The target was a UspA domain-containing protein with the sequence: MFKTILIPVDLEEPAFAQPAIAVALRELDPNGGTLHLMTVMPGFASPLVASFFDPATVKKAHQAVDKHLVDFAAQQLPANVPHSLSVHQGHPAERIIKQAAAINADMIIMSAHHRSRLDSALLGSNSARVVERAQCSVMILRGDALKAT

The starting minibinder had the sequence: MSEEIRRYLRFLRRFLEEHAKQVRFKVEGFKGAKTEEEKEFWRELLKLAKKYGVPFVDPDGNVFILEEN

Predicted starting complex, target first:
Amino acid sequence: MFKTILIPVDLEEPAFAQPAIAVALRELDPNGGTLHLMTVMPGFASPLVASFFDPATVKKAHQAVDKHLVDFAAQQLPANVPHSLSVHQGHPAERIIKQAAAINADMIIMSAHHRSRLDSALLGSNSARVVERAQCSVMILRGDALKAT
Amino acid sequence: MSEEIRRYLRFLRRFLEEHAKQVRFKVEGFKGAKTEEEKEFWRELLKLAKKYGVPFVDPDGNVFILEEN
């Protein structure tokens, strides 16, 4: 059983997180285990992007994603499952790897959904990079993720 | 156009569908666009601004809507 499971959620395709949550709930240590759901939005700090947006717009965009993730977790997680949430800006694989280290995650569970609609079982670039570089175990879900489209 | 820019524009388009009235684009960003990638991003922002009625803000805080139709 795992004490800390990290689940990256793509809020553009949230259905792919459902299998990951289901597996996580089965593998989570019933005595003190916690889930951490995270999502990554595009970075507003890059020189290109920051030059076009005022700070109020950046704050509003972050708040909208915060609310979306909170609502998603409330909808998808059973009552009384210990969990925490975070929203990050930047490159998905880099932020997932960094967050896993920061929270001492025992496991990352994510879908291989990114390219599955094109008849390929290959990992998406983010999944492949996470598998290659994460310092903890990584579980990549196939099967049901391949049926999403 | 780079994958980073494409991801950014996709996020922004979705965000504007629900929140366009709460978004402001900075006018001076367009003055700073030097590379072809930056200019391409600028052109896409103009398309989104016209489509969703996104206002622009200048350094003095004045707000403009680019409706020329």

All structures and outcomes described here are computational predictions, and none was tested by experiment.

The first variant combined Lys26→His and Trp42→Leu. In a binder loop, Lys26 had hydrogen-bonded to the backbone of target Ala50 and Phe52 and lain against Phe52, Phe53 and Asp54, while Trp42 in helix 3 had contacted target Phe52. With both substitutions, the complex was predicted to be about as stable as that of the parent, meaning the best design so far. His26 lost the Ala50 and Asp54 contacts but kept the backbone bond to Phe52, which Leu42 also reached, and this apparently sufficed. Neither substitution was kept.

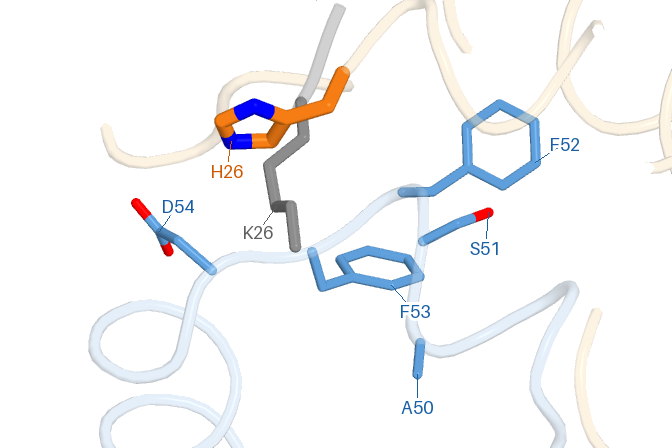
Lys26→His beside target Ala50 to Asp54, with the old side chain in gray, the new one in orange and target residues in blue. Here and below, any dashes link polar atoms that lie close in one sampled model; only those that persist from model to model count as bonds in the text.

Gln22→Ser in helix 1, Phe25→Glu in the loop and Leu45→Phe in helix 3 replaced residues that had contacted target Lys60, Phe53 and Phe52, respectively. This binder fell far below the parent in predicted binding and was set aside. It could not be placed reliably on the target. A charge beside Phe53 or crowding at Phe52 may have been responsible.

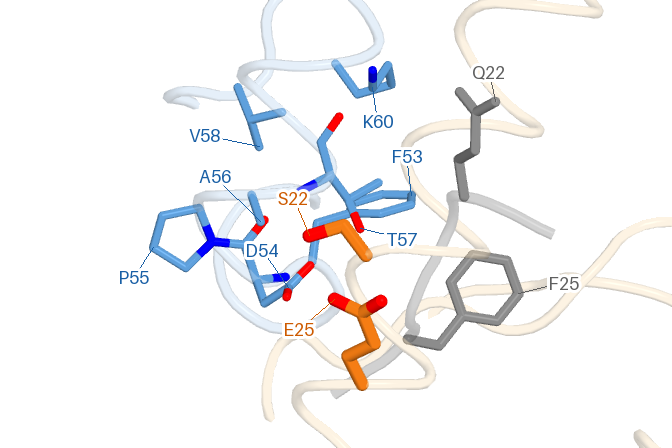
Gln22→Ser and Phe25→Glu, overlaid on the parent's pose, near target Phe53, Thr57 and Lys60.

Arg24→Lys changed a loop residue that had only grazed target Phe52 and Thr57. The variant was expected to bind about as strongly as the parent and was not retained. Lys24 stayed at the margin of Phe52, and binder Lys26 gained a hydrogen bond to the backbone of target Phe53. Exchanging two positive side chains at the periphery probably changed little.

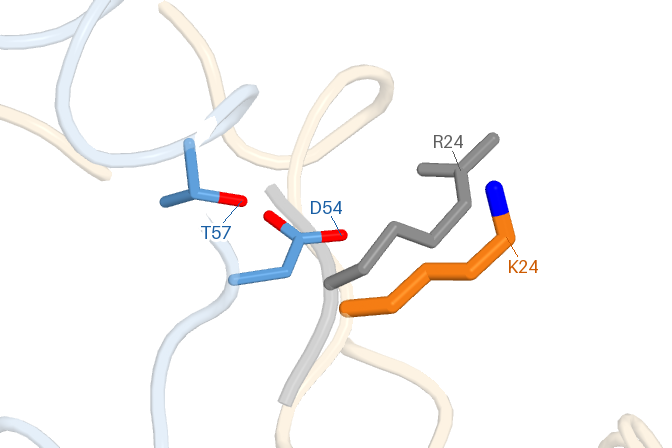
Arg24→Lys with target Asp54 and Thr57.

Lys26→Ala shortened the loop side chain that had lain along target Phe52 to Asp54. It came with Glu38→Asp, at a helix 3 contact with target Leu48, and Glu68→Leu, at a position with no lasting target contact. With these included, the binder was predicted to perform far worse than the parent, which was kept. No dependable binding arrangement emerged. Losing the Lys26 side chain was a plausible cause, although it was not tested alone.

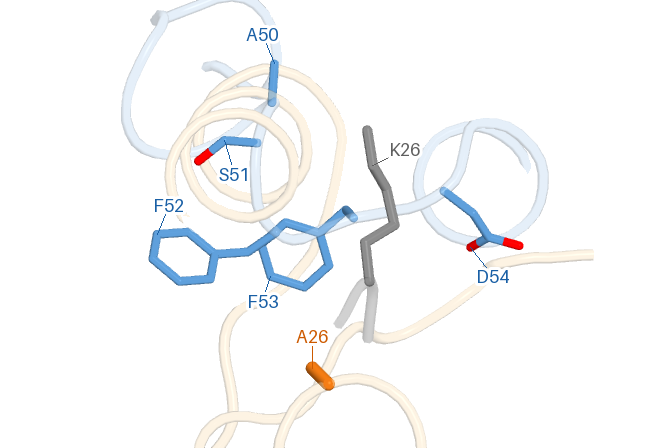
Lys26→Ala, overlaid on the parent's pose, with target Ala50 to Asp54.

Ile5→Leu and Arg14→Glu both lay in helix 1, where Ile5 had brushed target Leu48 and Arg14 had rested against target Glu12. The modelled complex was about as stable as before, and the parent was unchanged. Leu5 made fuller contact with Leu48, whereas Glu14 brought a negative charge close to Glu12. A packing gain may have offset the repulsion, or both effects may have been small.

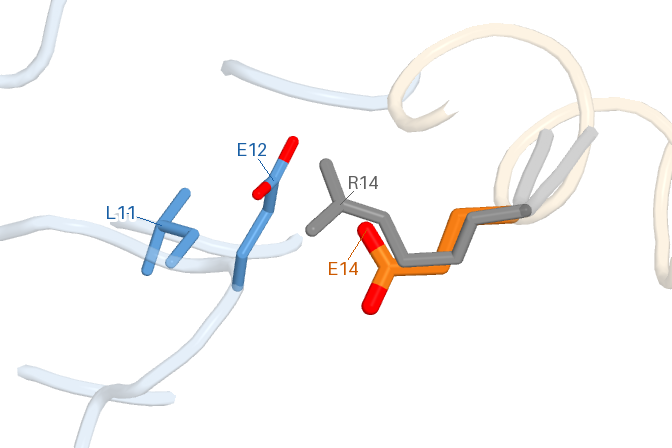
Arg14→Glu with target Leu11 and Glu12.

Tyr8→Phe was combined with the loop substitutions Arg24→Glu and Lys26→Leu. Tyr8 in helix 1 had sat among target Pro42, Phe44, Val49 and Phe53, Arg24 had been peripheral, and Lys26 had bonded to the target backbone. The binder carrying all three greatly underperformed the parent in predicted binding and was dropped. Its position on the target was uncertain, so contacts could not show which change was responsible.

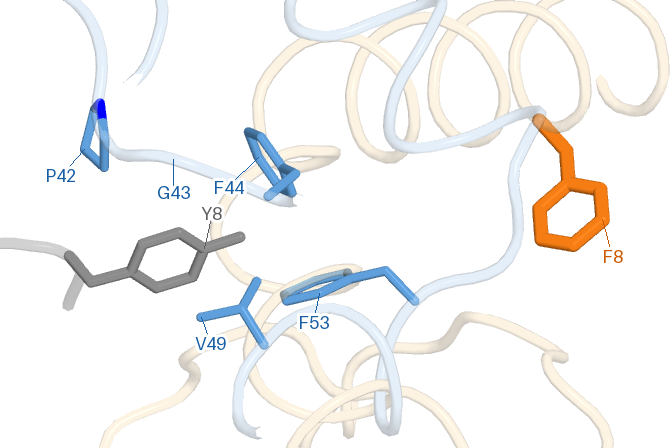
Tyr8→Phe, overlaid on the parent's pose, among target Pro42, Phe44, Val49 and Phe53.

Tyr8→Phe was then made alone, removing only the hydroxyl from the ring facing target Pro42, Phe44, Val49 and Phe53. This variant was predicted to bind far more strongly and became the parent. Phe8 kept the same neighbours, and binder Phe41 gained contact with target Val49. This nonpolar pocket probably disfavored the hydroxyl, which is costly to bury without a hydrogen-bond partner. The result also implicated the loop substitutions in the preceding variant.

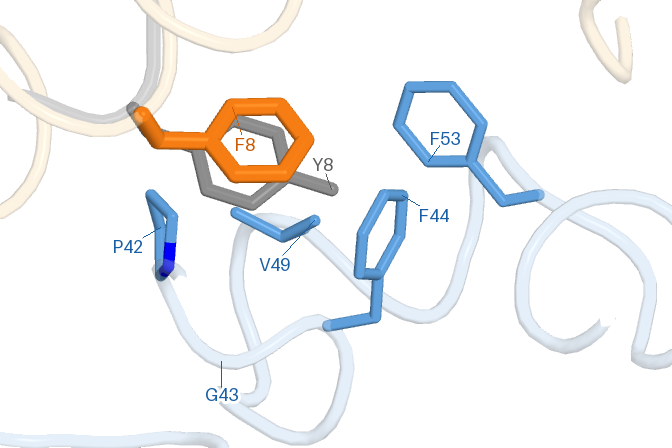
Tyr8→Phe with target Pro42, Gly43, Phe44, Val49 and Phe53.

Phe11→Val and Val23→His came next. Phe11 in helix 1 had spanned target Met41, Pro42, Phe44, Ala61 and Val65, and Val23 in the loop had touched target Thr57. With this pair present, expected binding fell far short of the parent's, and both were discarded. No reliable complex was obtained. Valine was probably too small to fill the space left by the ring, although His23 may have contributed.

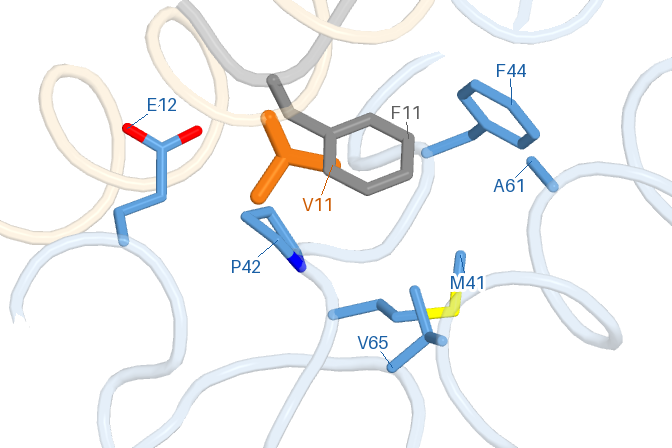
Phe11→Val with target Met41, Pro42, Phe44, Ala61 and Val65.

Glu28→Leu, at a helix 2 position skimming target Ser51, accompanied Phe41→Met and Leu45→Met in helix 3. Phe41 had covered target Leu48, Val49 and Phe52, and Leu45 had also met Phe52. The resulting complex was computed to be less stable, so the parent stood. Leu28 and Met45 preserved the earlier contacts, but binder Met41 did not reach Phe52, and binder Ile5 lost its packing against Leu48. The missing aromatic contact was a likely contributor.

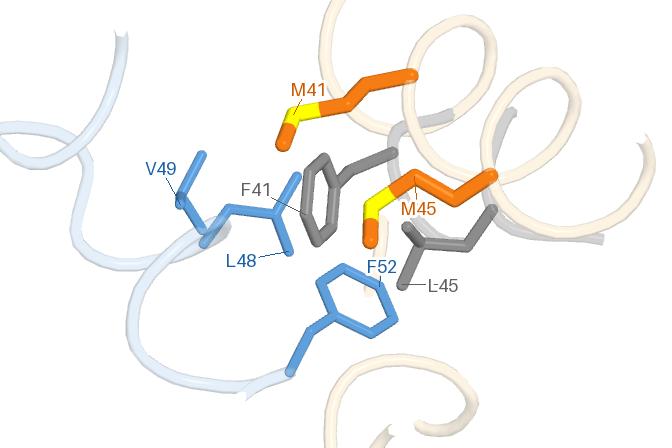
Phe41→Met and Leu45→Met with target Leu48, Val49 and Phe52.

Arg7→Ile, Arg10→Phe and Phe30→Ser were introduced together. In helix 1, Arg7 had hydrogen-bonded to the backbone of target Val40 and Gly90 while lying against Pro42 and Pro92, and Arg10 had formed a salt bridge with target Glu12. Phe30 in helix 2 had lightly touched target Phe52. This binder was far inferior to the parent in predicted binding and was not kept. Ile7 retained only Pro42, and Phe10 and Ser30 made marginal contacts. The lost polar interactions probably outweighed a new contact between binder His19 and target Ala64.

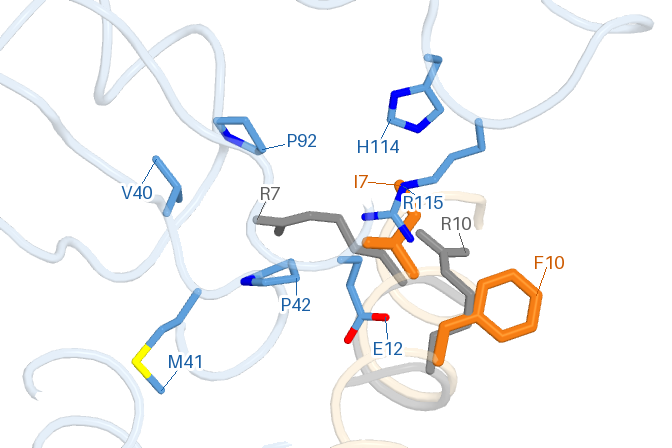
Arg7→Ile and Arg10→Phe with target Glu12, Val40, Pro42 and Pro92.

Phe15→Leu and Phe25→Ile replaced a helix 1 ring that had met target Lys60, Ala61 and Ala64 and a loop ring that had met target Phe53. The variant was predicted to bind more strongly, and both substitutions were carried forward. Leu15 contacted only Ala61, and Ile25 just brushed target Phe52 and Phe53. However, binder Gln22 gained a hydrogen bond to target Lys60, Val23 reached target Phe53, and the Arg24 backbone bonded to target Thr57, although Phe41 lost target Val49. The smaller side chains may have let the loop settle closer.

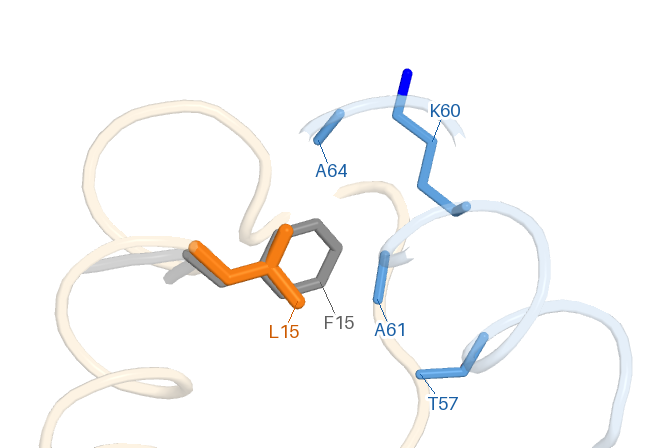
Phe15→Leu with target Thr57, Lys60, Ala61 and Ala64.

Ile5→Phe, Arg24→Lys and Trp42→Ala altered residues that had contacted target Leu48, Thr57 and Phe52, respectively. With all three included, the binder was expected to outbind the parent and took its place. Phe5 lay against Leu48, Lys24 kept the backbone bond to Thr57, and Ala42 scarcely reached Phe52. Binder Phe41 regained target Val49, while Gln22 lost its bond to target Lys60. Better coverage of Leu48 or more room for Phe41 could have helped, but no single substitution could be credited.

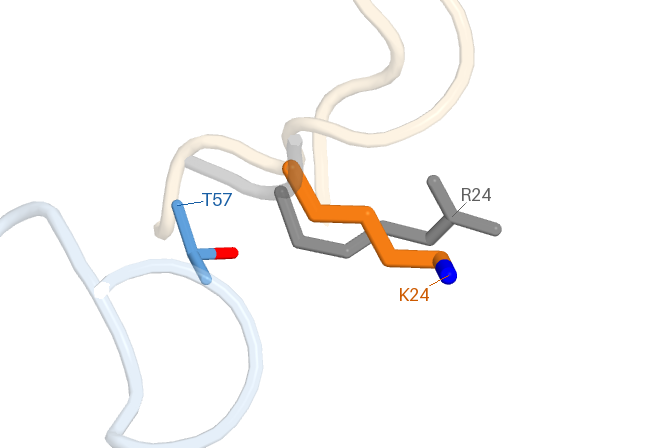
Arg24→Lys with target Thr57.

Arg7→Leu replaced the side chain bonded to target Val40 and Gly90, and Gly29→Gln added one in helix 2 at the fringe of target Leu48, Ser51 and Phe52. The complex was predicted to be far less stable, and neither was adopted. Gln29 hydrogen-bonded to Ser51 and contacted Phe52, but Leu7 only grazed target Pro42, and binder Phe11, His19 and Phe41 each lost some packing. As in the isoleucine variant, a nonpolar residue at position 7 could not supply arginine's hydrogen bonds, which probably explained much of the decline.

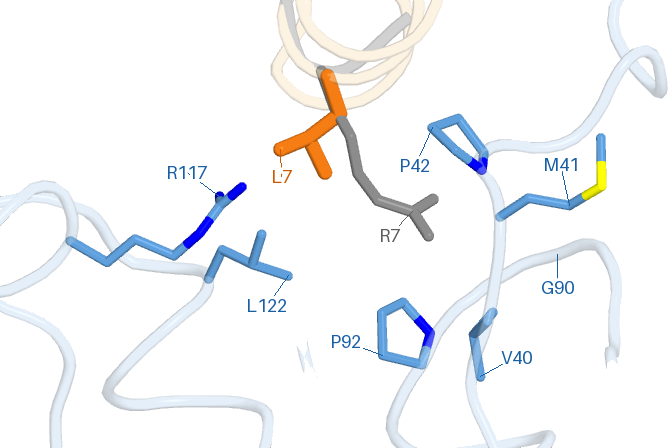
Arg7→Leu with target Val40, Pro42, Gly90 and Pro92.

Phe41→Leu alone changed the helix 3 residue covering target Leu48, Val49 and Phe52. The variant was computed to bind far less strongly and was rejected. Leu41 reached only Leu48. In addition, binder Phe5 lost contact with Leu48, and Arg10 and Arg14 disengaged from target Glu12. The ring therefore appeared both to cover this hydrophobic patch and to help position helix 1.

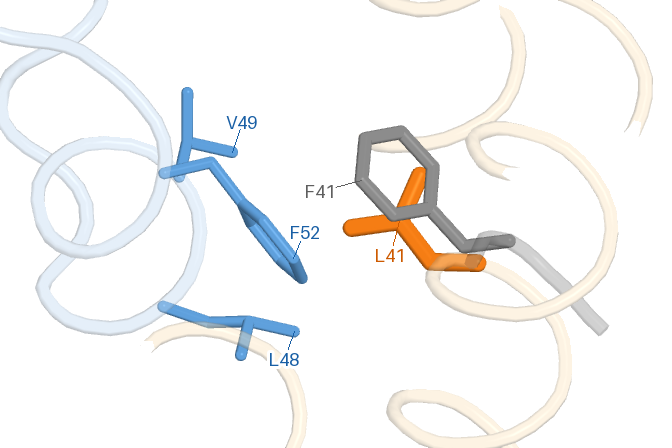
Phe41→Leu with target Leu48, Val49 and Phe52.

Glu28→Ala and Glu38→Asp shortened residues that had skimmed target Ser51 and rested on target Leu48, respectively. With both present, the binder tracked the parent closely in predicted binding and did not replace it. Ala28 had no persistent contact, Asp38 still met Leu48, and binder Lys26 lost target Asp54. Neither glutamate seemed essential, which further implicated Lys26→Ala in the earlier variant containing Glu38→Asp.

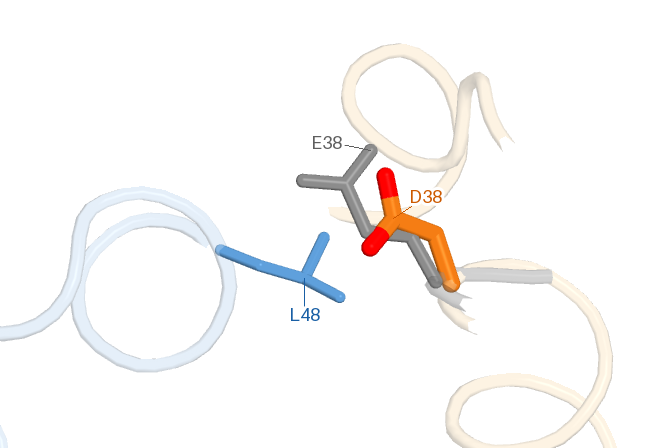
Glu38→Asp with target Leu48.

Phe8→Leu changed the ring seated among target Pro42, Phe44, Val49 and Phe53, while Ile25→Phe restored the original residue at a light contact with target Phe52 and Phe53. The modelled complex was less stable, and the parent was retained. Phe25 contacted Phe53, but Leu8 and binder Val23 no longer did, and binder Phe41 lost target Leu48 and Val49. New contacts with target Lys60 and Ser51 did not compensate. Leucine may have underfilled the pocket, or the larger residue at position 25 may have shifted the loop.

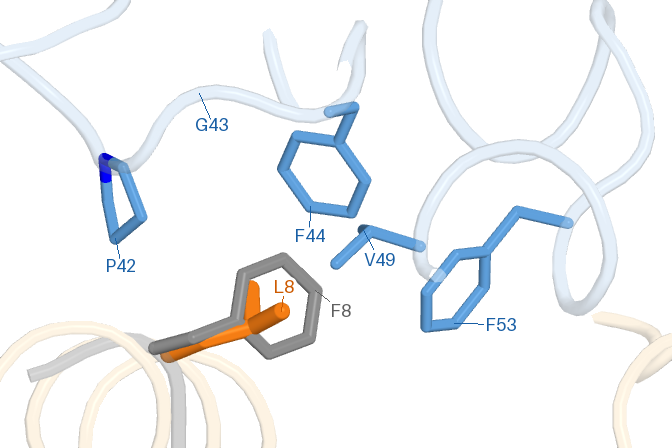
Phe8→Leu with target Pro42, Phe44, Val49 and Phe53.

Leu15→Met, Glu28→Arg and Leu45→Asn replaced residues that had contacted target Ala61, grazed Ser51 and lain against Phe52, respectively. This binder fell far behind the parent in predicted binding and was set aside. It had no well-defined placement on the target. Polar asparagine beside Phe52 was one plausible cause, but the effects could not be separated.

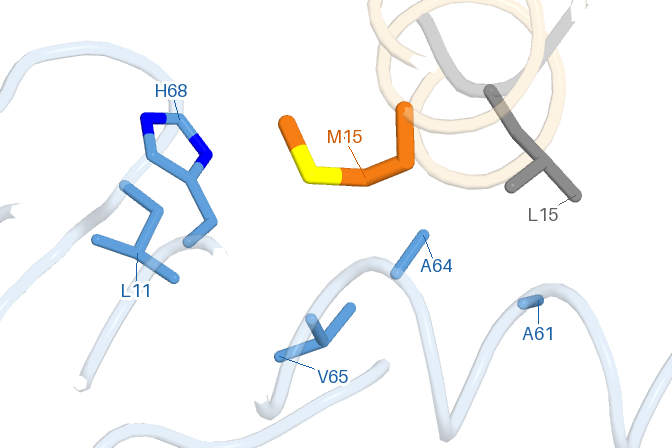
Leu15→Met with target Ala61, Ala64, Val65 and His68.

Lys24→Gln changed the loop residue whose backbone had bonded to target Thr57, and Gly32→Lys changed a helix 2 position just within reach of target Leu48. The variant was expected to bind about as strongly as the parent and was not carried forward. Gln24 kept the bond, consistent with its backbone origin. Lys32 met target Ser51, while binder Val23 lost target Phe53 and binder Arg10 approached the like-charged target Arg115, apparently with little net effect.

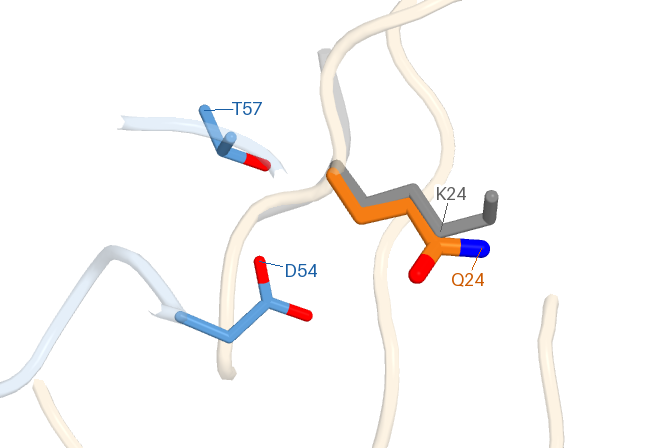
Lys24→Gln with target Asp54 and Thr57.

Gly32→Phe and Glu38→Asp altered a marginal and a closer contact with target Leu48, respectively. With these included, predicted binding stayed close to that of the parent, which was kept. Phe32 lay against target Ser51 and Asp38 retained Leu48, while binder Ile25 gained packing with target Phe52 and Lys26 lost target Asp54. As with lysine at position 32, reaching the small, polar Ser51 seemed to add little.

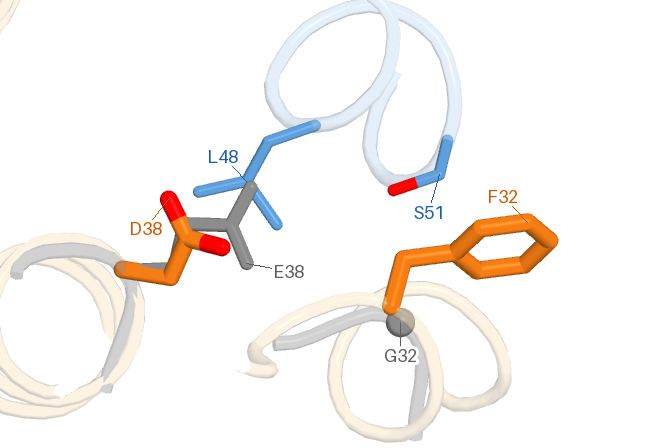
Gly32→Phe and Glu38→Asp with target Leu48 and Ser51.

The best design overall carried Ile5→Phe, Tyr8→Phe, Phe15→Leu, Arg24→Lys, Phe25→Ile and Trp42→Ala. It was predicted to bind far better than the starting design, and its interface was modelled with confidence.

Its sequence was: MSEEFRRFLRFLRRLLEEHAKQVKIKVEGFKGAKTEEEKEFARELLKLAKKYGVPFVDPDGNVFILEEN

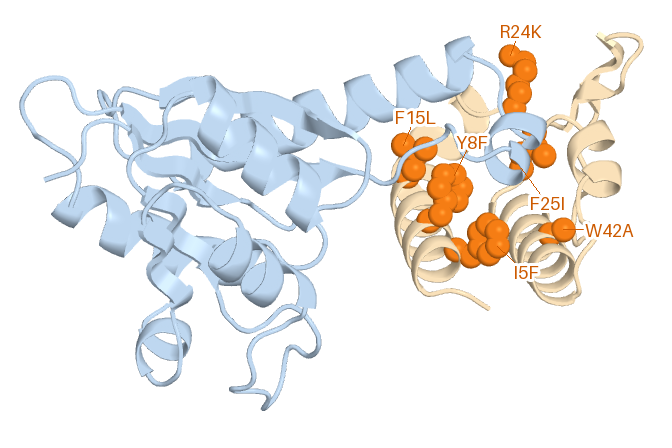
The whole final complex, with the target in pale blue, the binder in pale orange and side chains differing from the start as orange spheres.

Overall, the predictions favored a binder that covered the target's hydrophobic surface from Met41 to Phe53 with well-placed aromatic rings. Single substitutions supported phenylalanine over tyrosine at binder position 8, facing target Pro42, Phe44, Val49 and Phe53, and over leucine at position 41, facing target Leu48, Val49 and Phe52. Combined substitutions suggested keeping binder Phe11 and Leu45 as well. Around this core, the favored polar contacts joined binder Arg7 to the backbone of target Val40 and Gly90, Arg10 to target Glu12, and the loop backbone at positions 24 and 26 to target Thr57 and Phe52.

Larger side chains were not always preferred, since Leu15 with Ile25, and Ala42 with Phe5 and Lys24, improved predicted binding as groups. Binder positions 32 and 38 tolerated change, and added contact with target Ser51 brought no evident benefit. The predictions argued against a hydroxyl at position 8 or loss of the ring at position 41 and, less directly, against nonpolar replacements for Arg7, smaller residues at positions 8 and 11, alanine or leucine at 26, acidic residues at 24 and 25, and a polar residue at 45.